# Mutating a minibinder against a TNase-like protein

The target was a TNase-like domain-containing protein from Actinomycetes. Its binding site lay across helices and neighboring loops, where exposed hydrophobic side chains sat among charged ones, mostly acidic.

Target sequence: MYDVVGVIDGDTIAVRIDGKREKIRIIGLDTPETRKPNTPVQCFGKEASSHMQSLVQSKQVQLAADSSQGDRDKYGRLLRHVFVGGTTNVALAQIEGGYGREETYDGPYEHRLEYLAAQNQAKNAHRGTWGPPCNGFHQDDAGSSAAASTSAAPAPSTPVAPAAPSSPAGAGSTGGACAIKGNINSKGAKIAHAPGSATYDKTVITPSKGERMFCSAAEAIAAGWRMAND

Starting minibinder, 77 residues: SEFERVAREFLAAIERFKREIDRLEGDTREKREMELTYRRALRAYERAIASGPSSLTSVKRSLAGVKIIIDEVIEAQ

On the target, the helical part of the site comprised Leu92, Glu96, Arg112, Leu113, Glu114, Leu116, Ala117 and Asn120, while loops supplied Ser68 and the stretch from Gly107 to Glu110. Binder helix 2 mainly faced the loops, and binder helix 3 faced the helices.

All complexes were modeled, so every structure and binding outcome here is a prediction, not a measurement. Each trial was built on, and compared with, the best design so far, called the template.

## Trial 1: T37I

Binder Thr37, on helix 2, rested against target Leu113 and was changed to isoleucine. The bottom line on T37I was far poorer predicted binding.

Ile37 touched target Pro108 as well as Leu113, but the binder moved and its Arg61 lost a salt bridge to target Glu114. The larger side chain may have gained local packing at the expense of the overall fit. The starting design remained the template.

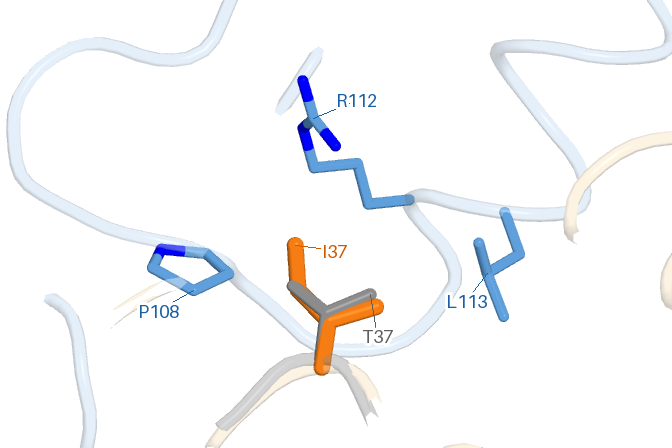
T37I near target Pro108, Arg112 and Leu113, with the old binder laid onto the new pose (old side chain gray, new one orange, target residues blue). The close-ups each come from a single predicted structure, whose polar contacts are dashed; the text counts only contacts that most of the models share.

## Trial 2: L36P

Binder Leu36, also on helix 2, only grazed target Ser68 and Pro108. When it became proline, the predicted consequence was worse binding.

Pro36 had no lasting contact with the target. The pose changed: binder Val66 reached target Leu113, but binder Thr37 left it, and binder Arg40 lost its hydrogen bond to the backbone of target Pro108. Proline lacks the amide hydrogen that helical hydrogen bonding needs, so it probably distorted helix 2. The mutation was dropped.

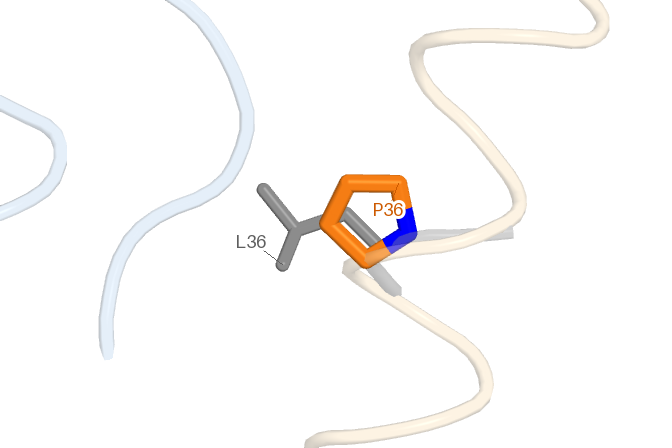
L36P, with the old binder laid onto the new pose and no target residue near enough to draw.

## Trial 3: R47L

Farther along helix 2, binder Arg47 formed a salt bridge with target Glu110. The computed result for R47L was weaker binding to the target.

Leu47 found no steady partner, and the binder shifted. Leucine is shorter than arginine and cannot pair with a carboxylate, so the missing salt bridge was the likely cost. The template kept Arg47.

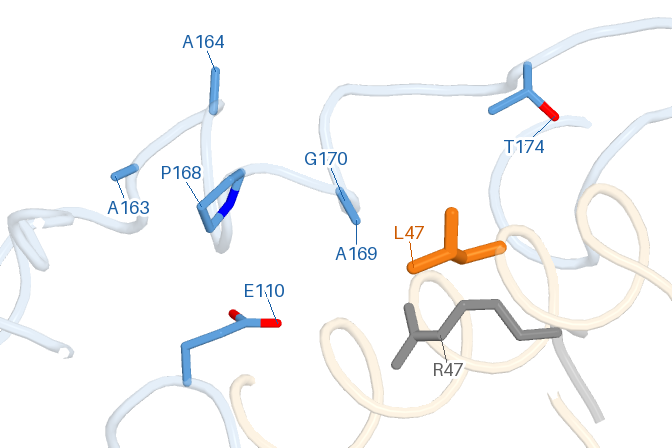
R47L with target Glu110, Ala163, Ala164 and Pro168 among the residues drawn.

## Trial 4: R47Y and S62G

Tyrosine replaced binder Arg47, the partner of target Glu110, and glycine replaced binder Ser62, which brushed target Leu113 and Glu114 from helix 3. Our model estimated that the pair greatly diminished binding.

The binder could not be placed reliably, so no new contacts could be read. Tyrosine removed a positive charge and glycine tends to loosen a helix. Either could have contributed, and neither was kept.

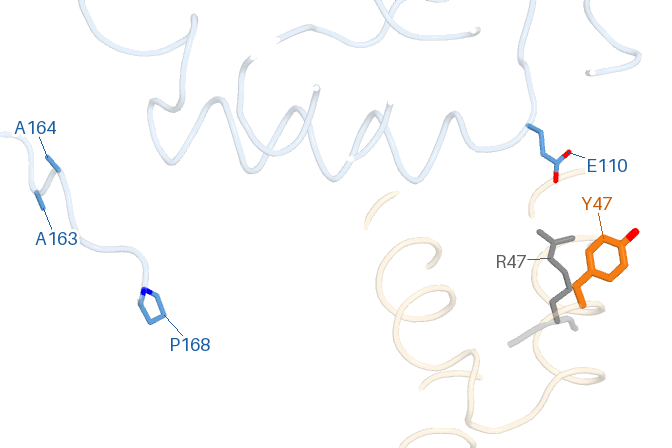
R47Y with target Glu110, Ala163, Ala164 and Pro168.

## Trial 5: R43D and R47M

This trial changed two arginines on binder helix 2: Arg43, which had no persistent target contact, and Arg47, which paired with target Glu110. The predicted verdict on the R43D and R47M variant was an impaired binder.

Neither Asp43 nor Met47 engaged the target. In the altered pose, binder Thr37 and Ile69 came off target Leu113 while binder Val66 moved onto it. Losing the salt bridge and adding negative charge near an acidic surface were both plausible causes, but they could not be separated. The template stayed as it was.

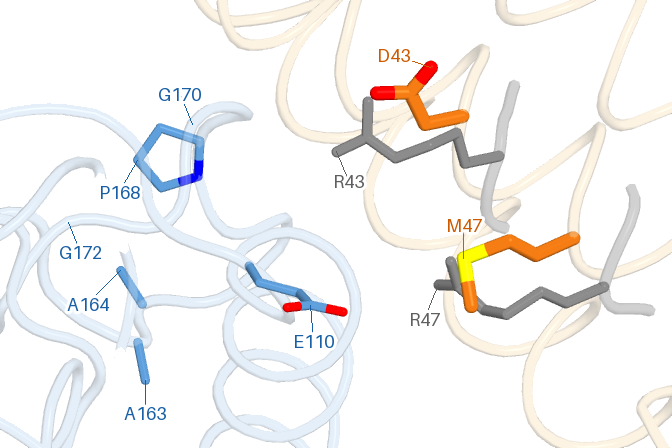
R43D and R47M with target residues including Glu110, Ala163, Ala164 and Pro168.

## Trial 6: R61I

Binder Arg61, on helix 3, lay against target Leu92 and Glu114 and formed salt bridges with Glu96 and Glu114. The model said that R61I weakened the interface with the target.

Ile61 still leaned on Glu114, but the salt bridges and the Leu92 contact were gone, and the pose moved. Arginine offers a long aliphatic stem and a charged tip, and a short, neutral side chain apparently could not stand in for it between these glutamates. Arg61 was retained.

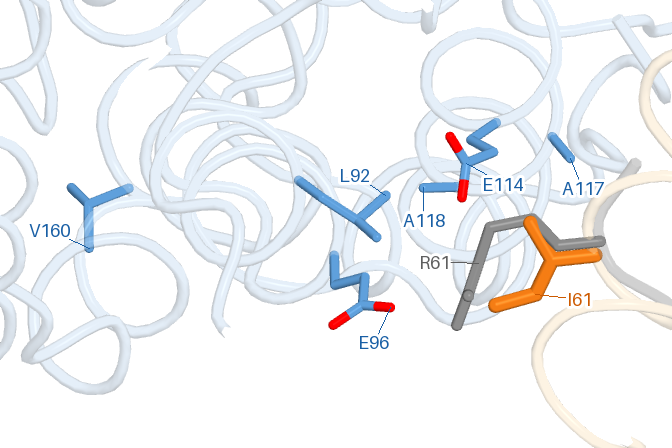
R61I with target Leu92, Glu96, Glu114, Ala117, Ala118 and Val160.

## Trial 7: G65W

Binder Gly65, on helix 3, made only glancing contact with target Leu113 and Ala117. For G65W, the bottom line was far poorer binding in the prediction.

No trustworthy pose emerged. Glycine probably let helix 3 approach the target closely, leaving no room for an indole ring. The mutation was discarded.

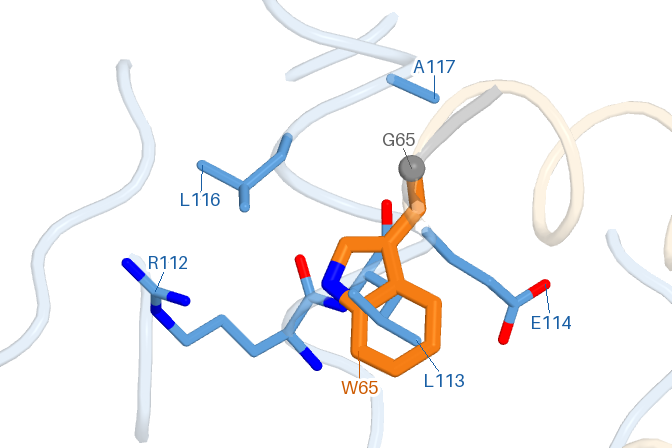
G65W laid onto the earlier design's pose, with target Arg112, Leu113, Glu114, Leu116 and Ala117.

## Trial 8: S58F

Binder Ser58, on helix 3, was hydrogen bonded to target Glu114. As for the consequences of S58F, modeled binding worsened.

Phe58 lay against Glu114 but had no hydroxyl to offer it. The binder shifted, its Arg61 lost the salt bridge to Glu114, and its Val66 replaced Thr37 against target Leu113. A bulky nonpolar ring likely disrupted the polar contacts around the glutamate. The template was unchanged.

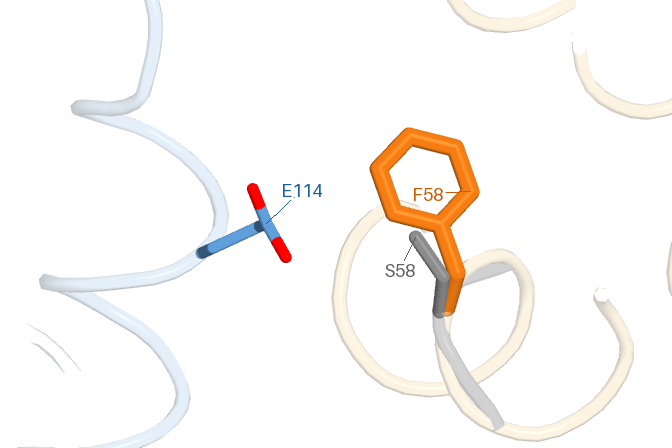
S58F beside target Glu114, with the old binder laid onto the new pose.

## Trial 9: R47Y and R61N

These mutations replaced binder Arg47, which paired with target Glu110, and binder Arg61, which paired with target Glu96 and Glu114 and touched Leu92. Computed binding to the target was far weaker.

The modeled placement was too uncertain to assign contacts. Removing positive charge from both interface helices was a reasonable explanation, consistent with R47L and R61I, although each mutation's share was unknown. Neither was carried forward.

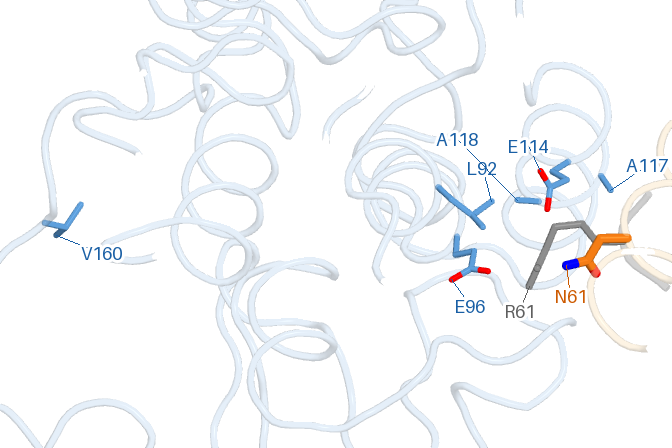
R61N with target Leu92, Glu96, Glu114, Ala117, Ala118 and Val160.

## Trial 10: I69V

Binder Ile69, on helix 3, sat against target Leu113, and valine shortened it by one carbon. Our model estimated that I69V greatly boosted binding.

Val69 touched the same leucine from a shifted pose, so the contacts alone did not explain the gain. Perhaps the smaller side chain let the helix settle more comfortably. The I69V variant became the template.

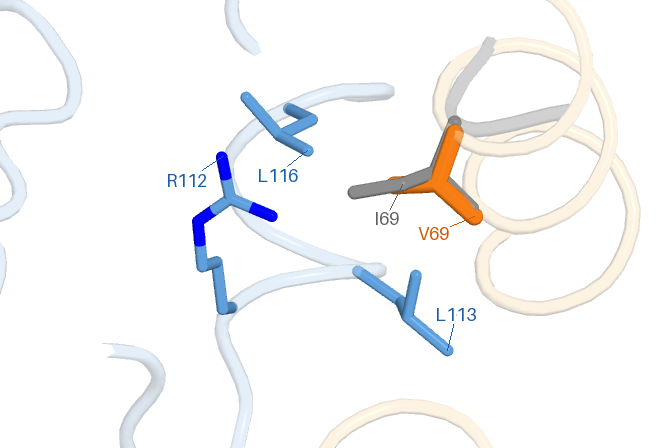
I69V with target Arg112, Leu113 and Leu116, the old binder laid onto the new pose.

## Trial 11: G65F

On the template carrying Val69, phenylalanine replaced binder Gly65, which skimmed target Leu113 and Ala117. The computed verdict on this variant was a severely impaired binder.

As with tryptophan, there was no dependable pose. Both results suggested a gap too tight for an aromatic ring, though small side chains were not tested. Gly65 stayed.

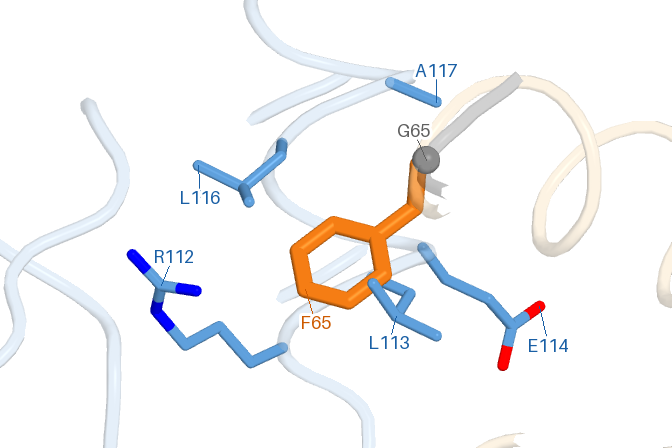
G65F laid onto the earlier design's pose, with target Arg112, Leu113, Glu114, Leu116 and Ala117.

## Trial 12: S51A and V66L

Binder Ser51, on helix 2, had no regular contact with the target, while binder Val66, on helix 3, just reached target Leu113. According to the model, S51A and V66L together strengthened the interface.

Leu66 now packed against Leu113, and binder Thr37 lost its contact there as the pose adjusted. Ala51 stayed out of the interface. Leucine's extra reach may have covered the hydrophobic patch better, and alanine may have steadied helix 2, but neither mutation was tested alone. Both joined I69V in the template.

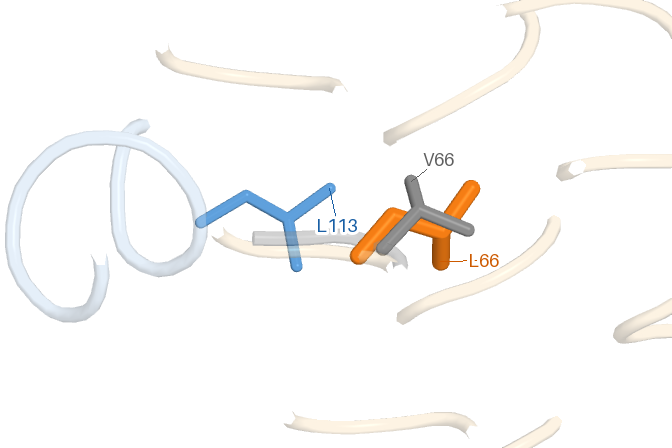
V66L beside target Leu113, with the old binder laid onto the new pose.

## Trial 13: E15R

Binder Glu15 sat on helix 1 without a steady target partner, and E15R reversed its charge. The upshot was that predicted binding was essentially unaffected.

Arg15 found no partner either, although the pose moved. Extra positive charge away from the interface seemed to offer little. The template kept Glu15.

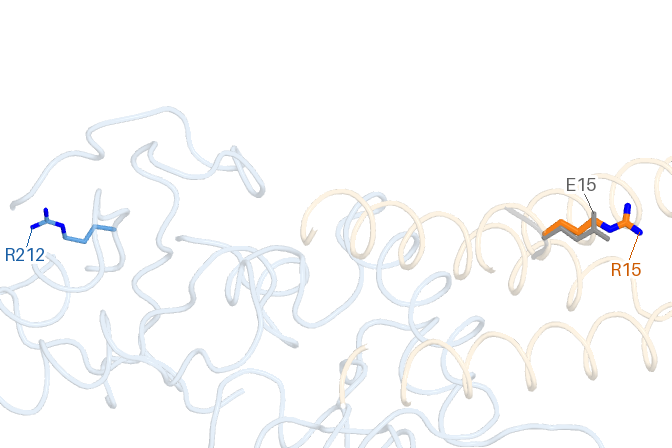
E15R with target Arg212.

## Trial 14: R40L

In the template, binder Arg40 on helix 2 formed salt bridges with target Asp66 and Glu110, hydrogen bonded to Ser68, and lay against Tyr109 and Glu110. The predicted consequence of R40L was improved binding.

Leu40 gave up those polar interactions and, in a shifted pose, nestled against target Pro108 and Tyr109. Their rings offer a good surface for leucine, whereas arginine's salt bridges may not have repaid the cost of stripping water from the charged groups. R40L was added to the template.

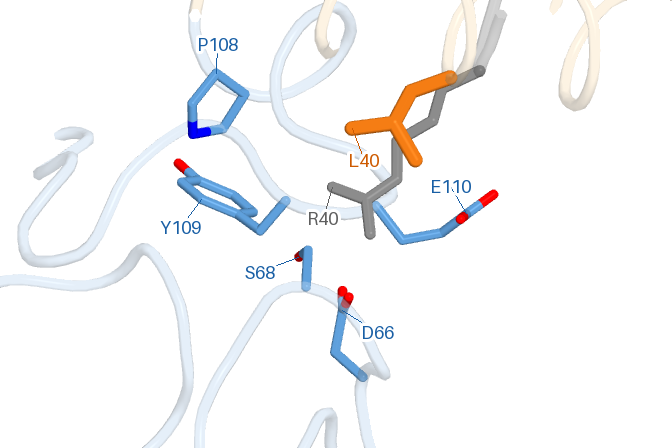
R40L with target Asp66, Ser68, Pro108, Tyr109 and Glu110.

## Trial 15: R61K

Binder Arg61 still touched target Leu92 and bridged Glu96 and Glu114. For R61K, the computation gave roughly unaltered binding to the target.

Lys61 kept the Glu96 salt bridge and rested on Glu114, without the bridge to Glu114 or the Leu92 contact. Set beside R61I, this suggested that a long, positive side chain mattered more than arginine's exact contacts. The template retained Arg61.

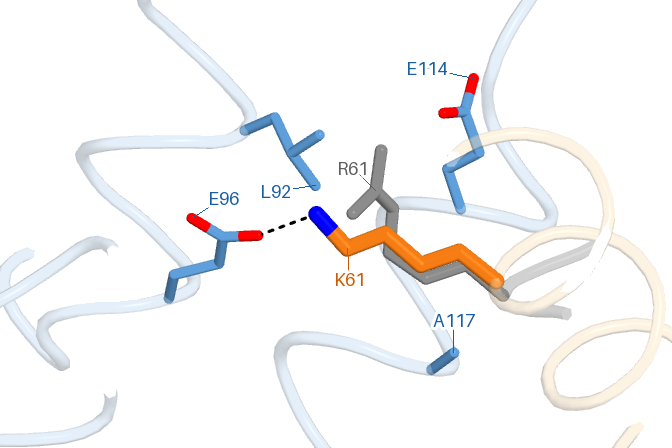
R61K with target Leu92, Glu96, Glu114 and Ala117.

## Trial 16: I68L

Binder Ile68, on helix 3, lay against target Leu116 and Asn120. Our model estimated that I68L did not appreciably change binding.

Leu68 kept the Asn120 contact but not the one with Leu116. The position apparently tolerated a differently branched hydrophobic side chain of the same size. Ile68 stayed in the template.

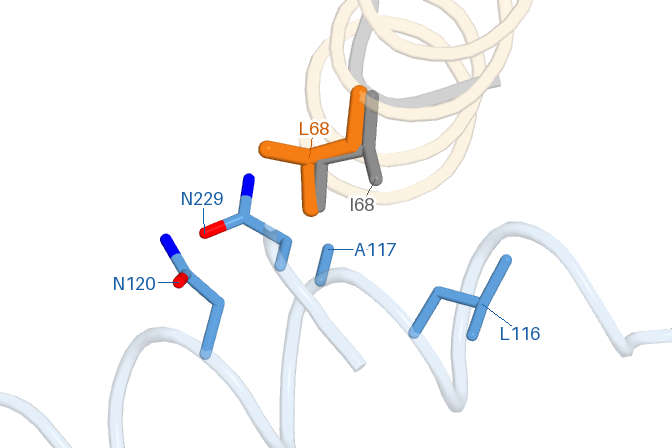
I68L with target Leu116, Ala117, Asn120 and Asn229, the old binder laid onto the new pose.

## The final design: R40L, S51A, V66L and I69V

Best sequence overall: SEFERVAREFLAAIERFKREIDRLEGDTREKREMELTYRLALRAYERAIAAGPSSLTSVKRSLAGLKIVIDEVIEAQ

This design was predicted to bind far better than the start, and its interface was modeled with confidence. On binder helix 2, Glu33, Leu36 and Leu40 gathered around target Pro108, with Leu40 also touching Tyr109. Binder Arg43, initially unengaged, joined Arg47 in pairing with target Glu110.

On helix 3, binder Ser58 and Arg61 held target Glu114, and Arg61 also reached target Leu92 and Glu96. Binder Leu66 covered target Leu113, and binder Ile68 met target Leu116 and Asn120. Binder Val69 was no longer among the steady contacts.

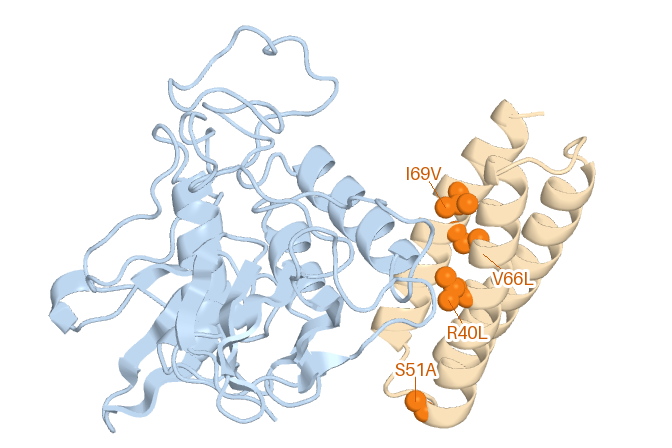
The whole final complex, with the target pale blue, the binder pale orange and side chains that differ from the start as orange spheres.

## What this target wants from a binder

The predictions favored moderately sized aliphatic side chains over the target's hydrophobic patches. That meant leucine at binder position 40 against target Pro108 and Tyr109, leucine at 66 (tested only with Ala51) against target Leu113, valine rather than isoleucine at 69, and either isoleucine or leucine at 68.

Opposite the target's glutamates, they favored arginine at binder position 47 for Glu110, arginine or lysine at 61 near Glu96 and Glu114, and a small hydrogen bond donor, serine, at 58 for Glu114.

They argued against removing the charge at binder position 47 or 61, proline at 36, isoleucine at 37, phenylalanine at 58, and aromatic rings in place of Gly65.